Mutating an antibody Fv against an alphaproteobacterial nitrogen fixation protein

Target, a nitrogen fixation protein from Alphaproteobacteria (possibly one domain of it): MTTLTCPSAPASPGAVLLGMKGAEGRIVPLRTRMEVDAEFLASASRQGPPEARMRFASPCRSEGCAQWTGTACGIIQRVLDHIDRLPDPPLLAETLPPCTIRQSCRWFSDRGRPACAACDLVVTDQVAAGS

Starting Fv: VH: QVQLVQSGAEVKKPGASVKVSCKASGYNFLDGYLHWVRQAPGQGLEWMGRIKPESGKTKYAPRLQDRVTMTRDTSTSTVYMELSSLRSEDTAVYYCARLNSNSDSYWGQGTTVTVSS VL: DVVMTQSPLSLPVTLGQPASISCKSSQSLVLLGYLNMLNWFQQRPGQSPRRLIYWASRRDSGVPDRFSGSGSGTDFTLKISRVEAEDVGVYYCMQSLQFPITFGQGTRLEIK

In silico complex, binder last:
């Protein structure tokens, strides 16, 4: 299948919880896939938008997504452009972090390994709000 | 263990050039960047530039870019900083450093360059 | 260039007491809306600099937990909860968001 997965999707019923924001501000991945429902999201929303603390996956909507550039995901494009301009960019790890969706990931398809090296730095609430 | 070992002290006259070496060991030399930072006597730290050992690509501080050249030799895991048209205000300790924005940093021992007539 | 301004420039402290150093930048150091590209370095007398803190609040390995960094945007603070004799030296903040990399003027910490 060639359906690609958005790794920074909105918190909606049926999305897959990929990870949670750790104490140091990076997303710490779950080892297994966990599909969320409305009850989970209602509970999580009591402390503010779940996207501020959690990372979700859903099918990529491509042209139906506000972040779509016309050819690719604008979120990962902007993130990597900012990182590439740094005086001392973060080192790309020789081994990539574990990821349950890498083979179908929109960001990996668009930008490869650099997307994965930066992925845990992205907080959905912050980057989606900047659209 | 990571080490950055620099060449010895230099005394130069105004108008000359100096070339300082920094030999890296204990990590993959081609990963990341090496930076040069200098410190005039009793003064703070000034960033001079960086080099990416993998490609040899450089970026220099604008105030120095007409006078500084950074190079590397991948076969000896060594970077070089050359500063030309020396002036008395170039008297400083010159450090090479691995700054790393997402892991531990390391600094060379420093090289004193004295510019005097 | 991003100008980094430290205060105080001289900081006499009694052993065992806390110390606090301020660093202000002329521009926001925020990457991606939340990651602050601010570093703290310590230079003991006669030694090379050593990084204490990166990303405003993360300690390098081997840095004692009495050192902590905080702040965001343009205003940052390094705190030492209980000053020890080995803490004597000059402390620098450094921004790593934009070229050229720039340092604060340094804060000299001395024991009274």
């Amino acid at each position: 299948m060639t359906t690609l997965t958005c790794p920074s999707a909105p918190a909606s019923p049926g999305a897959v919880l990929l990870g949670m924001k750790g104490a140091e501000g990076r997303i710490v991945p779950l080892r297994t896939r966990m599909e969320v429902d409305a009850e989970f999201l209602a509970s999580a929303s009591r402390q503010g938008p779940p996207e501020a603390r959690m990372r979700f996956a859903s099918p990529c909507r491509s042209e139906g997504c506000a972040q779509w550039t016309g050819t690719a995901c604008g979120i990962i494009q902007r993130v990597l452009d900012h990182i590439d301009r740094l005086p001392d960019p973060p080192l790309l790890a020789e081994t990539l972090p574990p990821c349950t969706i890498r083979q179908s990931c929109r960001w990996f398809s668009d930008r490869g390994r650099p997307a994965c090296a930066a992925c845990d730095l992205v907080v959905t609430d912050q980057v989606a709000a900047g659209s | 263990q990571v080490q950055l070992v620099q060449s010895g002290a230099e005394v130069k006259k105004p108008g000359a050039s100096v070339k300082v070496s920094c030999k890296a060991s204990g990590y993959n030399f081609l990963d990341g960047y090496l930076h040069w930072v200098r410190q005039a006597p009793g003064q703070g730290l000034e960033w001079m530039g960086r080099i990416k050992p993998e490609s040899g690509k450089t970026k220099y501080a604008p105030r120095l870019q007409d006078r500084v050249t950074m190079t590397r030799d991948t076969s000896t895991s060594t970077v070089y900083m050359e500063l030309s048209s020396l002036r008395s205000e170039d008297t400083a300790v010159y450090y090479c450093a691995r700054l790393n924005s997402n892991s531990d940093s390391y600094w060379g021992q420093g090289t004193t360059v004295t510019v005097s007539s | 260039d991003v100008v980094m301004t430290q205060s105080p420039l001289s900081l006499p402290v009694t052993l065992g007491q806390p110390a606090s150093i301020s660093c202000k930048s002329s521009q926001s150091l925020v990457l991606l809306g939340y990651l602050n590209m601010l570093n703290w370095f310590q230079q003991r007398p006669g030694q090379s600099p050593r990084r204490l803190i990166y990303w405003a609040s993360r300690r390098d390995s081997g840095v004692p937990d009495r050192f902590s960094g905080s702040g965001s945007g343009t205003d940052f603070t390094l705190k030492i909860s209980r000053v020890e004799a080995e803490d004597v030296g000059v402390y620098y903040c450094m921004q790593s968001l934009q070229f050229p990399i720039t340092f604060g003027q340094g804060t000299r910490l001395e024991i009274k």

Binder residues carry H: for the heavy chain or L: for the light chain, and target residues have no prefix. Numbering runs sequentially along each chain. All structures and binding effects here are computed, so however reasonable they look, none is a measurement.

The site includes a proline-rich loop, L86 to L92, with the acidic D88 among its nonpolar residues. In the starting model, the heavy-chain CDRs and CDR-L3 gather around this loop. CDR-L1 reaches the helix carrying V79 and H82 and a patch around L121 and V123, while CDR-L2 faces E24 and R26. Each step is built on the running best and compared with it.

1. Here's what H:N100A, in CDR-H3, does to this binder: it leaves predicted affinity about the same. The asparagine hydrogen-bonds to D88 through its own backbone and rests against L91. Alanine keeps both contacts, and H:N102 also settles against L91, so the side-chain amide seems to add little at this stage. The starting design remains the running best.

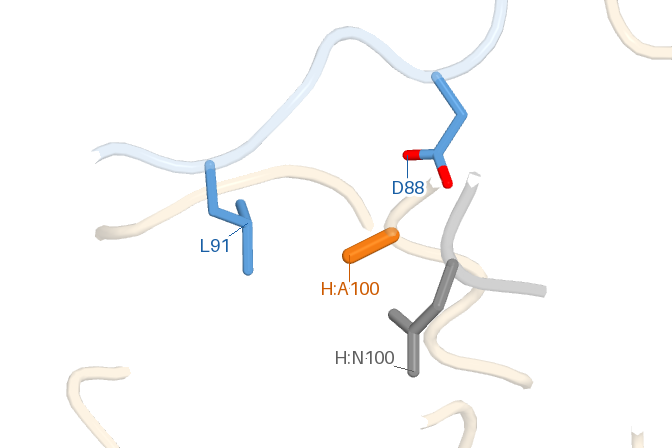
H:N100A beside D88 and L91, with the old side chain in gray, the new one in orange and target residues in blue. Throughout, dashed lines are the polar contacts of just the one model drawn; some don't hold up in repeat predictions, and the text doesn't count them.

2. L:Q98W, in CDR-L3, is predicted to make the binder less sticky toward the target. The glutamine only grazes P87, and the tryptophan variant cannot be placed reliably. A bulky ring may be hard to fit here, but there are no dependable contacts to show it. L:Q98 stays.

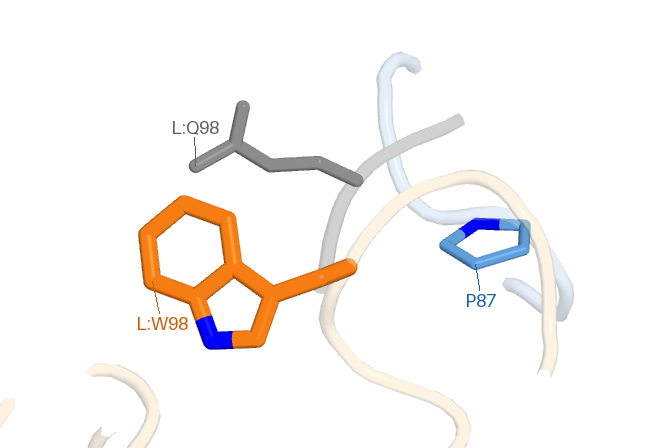
L:Q98W next to target residue P87.

3. H:Y33K in CDR-H1: predicted binding down against the running best. The tyrosine lies against P89, and aromatic faces generally pair well with proline rings. The lysine variant gives no trustworthy pose, so blaming the loss of that flat surface is an inference. The tyrosine is kept.

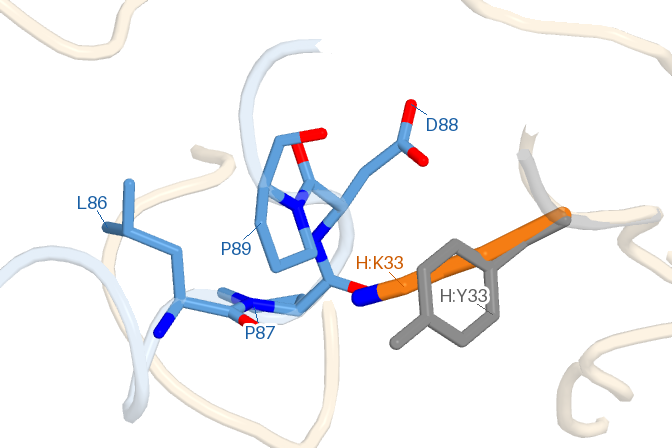
H:Y33K laid onto the earlier design's pose, with L86, P87, D88 and P89.

4. Here's what L:Y34H, in CDR-L1, does: it raises predicted affinity by a large margin. Tyrosine hydrogen-bonds to the backbone of L121 and V122 and touches L121, V123 and Q126. Histidine keeps only the bond to L121 and the packing on V123, so the contacts alone don't explain the gain. Perhaps the smaller ring reaches that backbone with less strain. L:Y34H is carried forward.

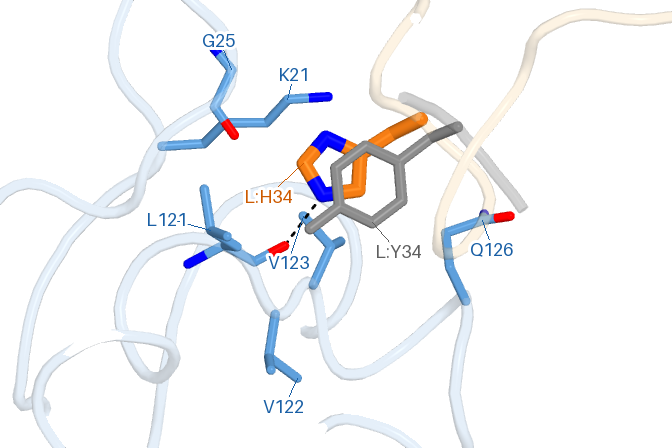
L:Y34H among target residues including L121, V122, V123 and Q126.

5. In the model, H:N102R in CDR-H3 renders the binder stickier. Arginine preserves the asparagine's contacts with P90 and L91, including the hydrogen bond to the L91 backbone. It also reaches the backbone of A117 and forms a salt bridge with D120. These additions apparently outweigh the nearby positive charge of R26 and the loss of hydrogen bonds from H:S101 to D88 and from H:R50 to L86. The mutation joins the running best.

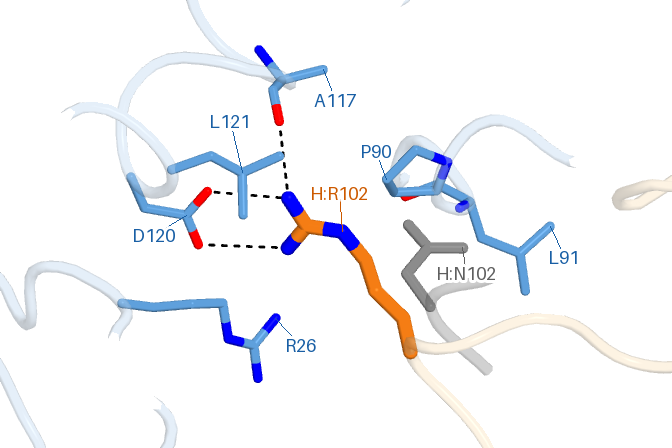
H:N102R with R26, P90, L91, A117 and D120.

6. H:H35I in CDR-H1: computed binding sharply down. Histidine both touches D88 and hydrogen-bonds to it, whereas isoleucine makes no lasting contact with the target. The likely cost is leaving an acidic group at the interface without one of its polar partners. New contacts from H:W47, H:R50 and H:K59 don't compensate, and packing on H82, L86 and P90 is lost elsewhere. H:H35 stays.

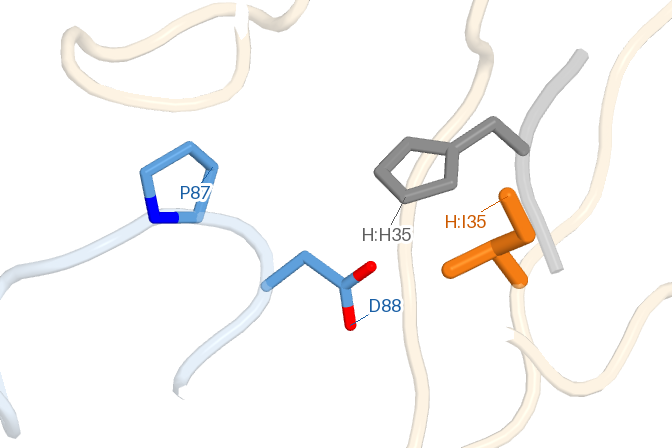
H:H35I beside P87 and D88.

7. Here's what L:L35G, in CDR-L1, does: it greatly lowers expected affinity. Leucine makes a hydrophobic contact with L121, and the glycine variant's pose is too uncertain to read. Glycine has no side chain to cover L121 and may also loosen the loop that presents L:L32 and L:H34. The leucine is retained.

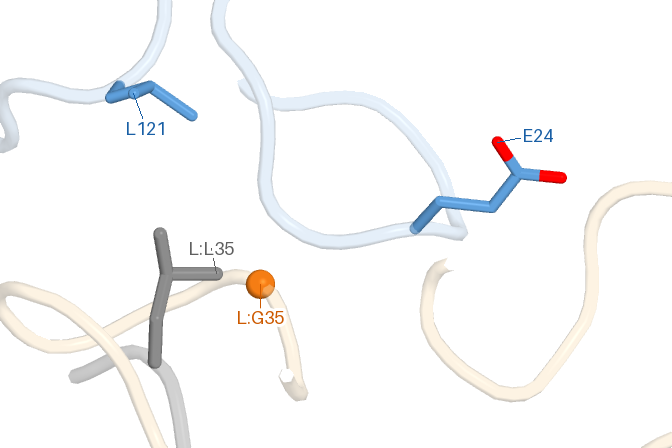
L:L35G with target residues E24 and L121.

8. L:L32F, also in CDR-L1, leaves the modelled binder less sticky. Leucine nestles against V79, H82 and L121. Phenylalanine keeps these and adds I83, but H:Y33 comes off D88, L:F99 comes off L86, and L:R58 ends up near the like-charged R26. The larger ring may be nudging the rest of the interface out of place. The running best keeps leucine.

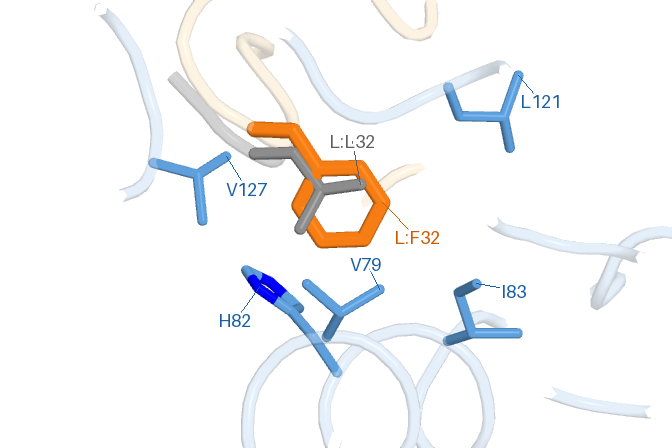
L:L32F among V79, H82, I83, L121 and V127.

9. L:L32Y on the binder: predicted binding far below the running best. Tyrosine hydrogen-bonds to H82 and the V79 backbone and leans on H82 and I83, but gives up leucine's packing on V79 and L121. The distant changes seen with phenylalanine recur, and H:R102 loses P90 as well. Adding polarity to bulk seems to suit this largely nonpolar patch even less, and the mutation is dropped.

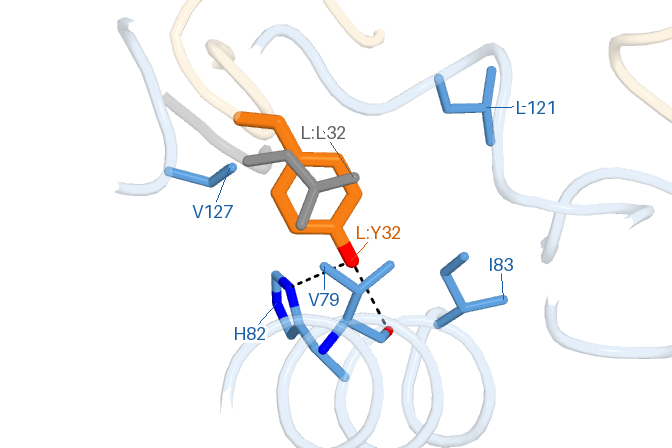
L:L32Y among V79, H82, I83, L121 and V127.

10. Here's what H:L99N in CDR-H3 and L:L32Y do together: they lower predicted affinity steeply. H:L99 hardly reaches D88, while asparagine hydrogen-bonds to it. The tyrosine bonds to H82 and contacts I83 and L121 but leaves V79, and L:L35 loses its hold on L121. Since L:L32Y alone already brings a large drop, we learn only that H:L99N doesn't rescue it. Neither is kept.

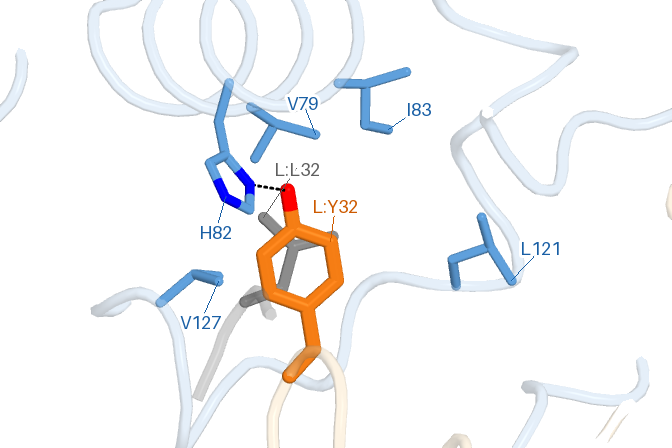
The L:L32Y mutation of this pair, with V79, H82, I83 and L121.

11. H:R50Y, in CDR-H2, is computed to render the binder much less sticky. Arginine donates a hydrogen bond to the P87 backbone, whereas tyrosine simply rests on that proline. H:H35 also loses its bond to D88, H:Y33 its contact with D88, and L:L32 its contact with H82. The arginine probably helps position the target loop for its neighbors, and it stays.

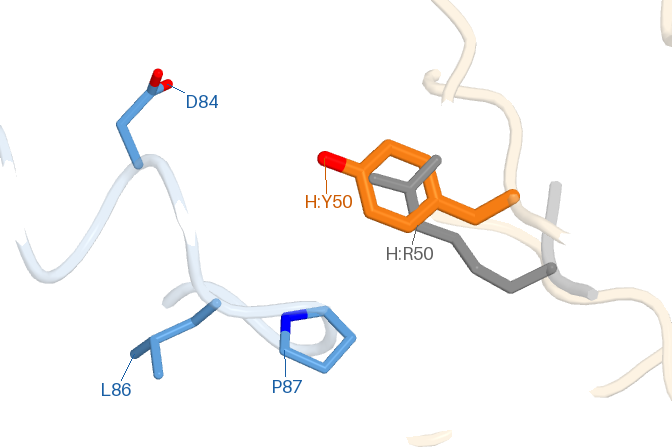
H:R50Y near D84, L86 and P87.

12. H:R102L in CDR-H3 plus L:F99L in CDR-L3: predicted binding down by a wide margin. H:L102 holds on to P90 but forfeits the D120 salt bridge and the contacts with L91 and A117. L:L99 still meets P87 but no longer L86. Both mutations thin out the interface, and their shares of the loss can't be separated. Both are discarded.

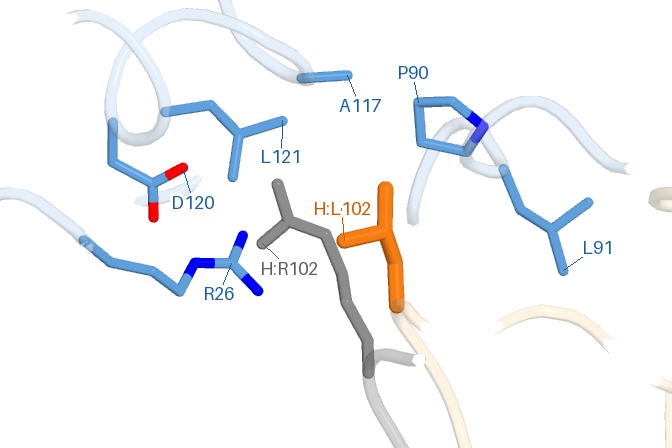
H:R102L with P90, L91, A117 and D120.

13. Here's what H:R102F in CDR-H3 and L:S96D in CDR-L3 do together: they raise predicted affinity. Phenylalanine trades arginine's polar contacts for a hydrophobic seat among L86, P89, P90 and L121, and removes a positive charge near R26. H:N100 engages D88 more closely, though L:F99 loses L86. L:D96, like the serine before it, only brushes L86 and P87. The contacts suggest a role for the ring, but neither mutation is tested alone, so the gain belongs to the pair. Both are carried forward.

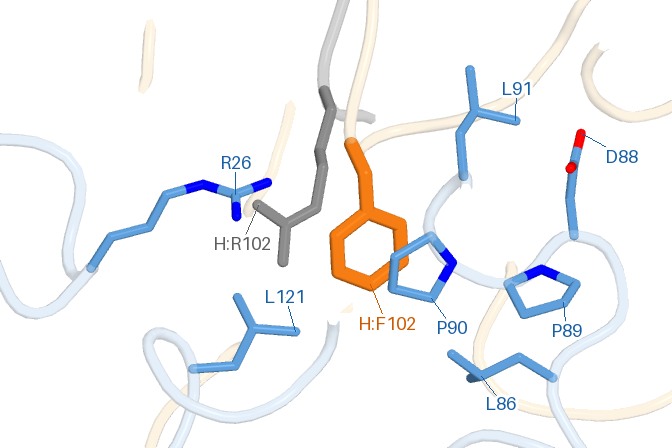
H:R102F with R26, L86, P89, P90 and L121.

14. L:R58N, in CDR-L2, is predicted to make the binder stickier. In the running best, arginine hydrogen-bonds to the A23 backbone and lies against E24. Asparagine keeps the E24 contact and bonds to that residue's backbone instead. Framework residue L:Y54 now packs and hydrogen-bonds with E24 too, although H:N100 loses its backbone-mediated bonds with D88. The shorter, neutral side chain may let E24 settle closer to the light chain. The mutation is kept.

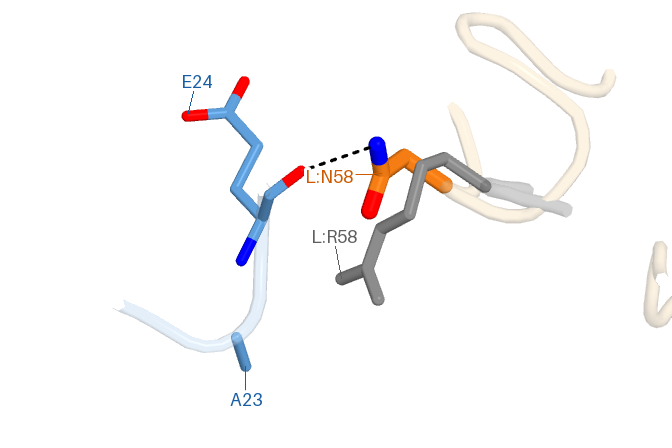
L:R58N beside A23 and E24.

The best design overall carries H:N102F, L:Y34H, L:R58N and L:S96D. It is predicted to bind far better than the start, and its interface is modelled with confidence.

Final Fv: VH: QVQLVQSGAEVKKPGASVKVSCKASGYNFLDGYLHWVRQAPGQGLEWMGRIKPESGKTKYAPRLQDRVTMTRDTSTSTVYMELSSLRSEDTAVYYCARLNSFSDSYWGQGTTVTVSS VL: DVVMTQSPLSLPVTLGQPASISCKSSQSLVLLGHLNMLNWFQQRPGQSPRRLIYWASNRDSGVPDRFSGSGSGTDFTLKISRVEAEDVGVYYCMQDLQFPITFGQGTRLEIK

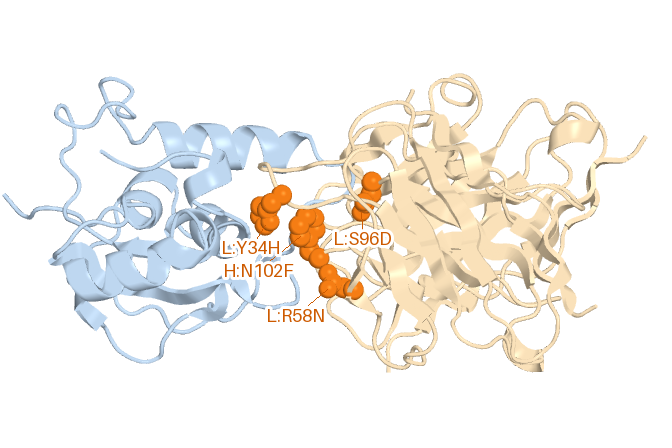
The whole final complex, with the target in pale blue, the binder in pale orange and side chains that differ from the start as orange spheres.

So what does this target want? Along its proline-rich loop, the predictions favor aromatic rings against the prolines and polar partners for D88 and the backbone. That means H:Y33 on P89, H:H35 bonded to D88, and H:R50 bonded to the P87 backbone. At H:102 they favor a side chain that reaches across to the region around D120 and L121. Arginine beats asparagine, and phenylalanine, paired with L:D96, does better still.

On the light chain, the predictions favor moderate size: leucine at L:32 against V79, H82 and L121, leucine at L:35 over L121, histidine at L:34 for the L121 backbone, and asparagine at L:58 beside E24.

They argue against large aromatics at L:32, L:98 or H:50, lysine at H:33, isoleucine at H:35, glycine at L:35, and the pair of leucines at H:102 and L:99. Be wary of judging a mutation by its own contacts, too: L:L32Y adds hydrogen bonds and is predicted to bind far worse, while L:Y34H sheds contacts and is predicted to bind far better.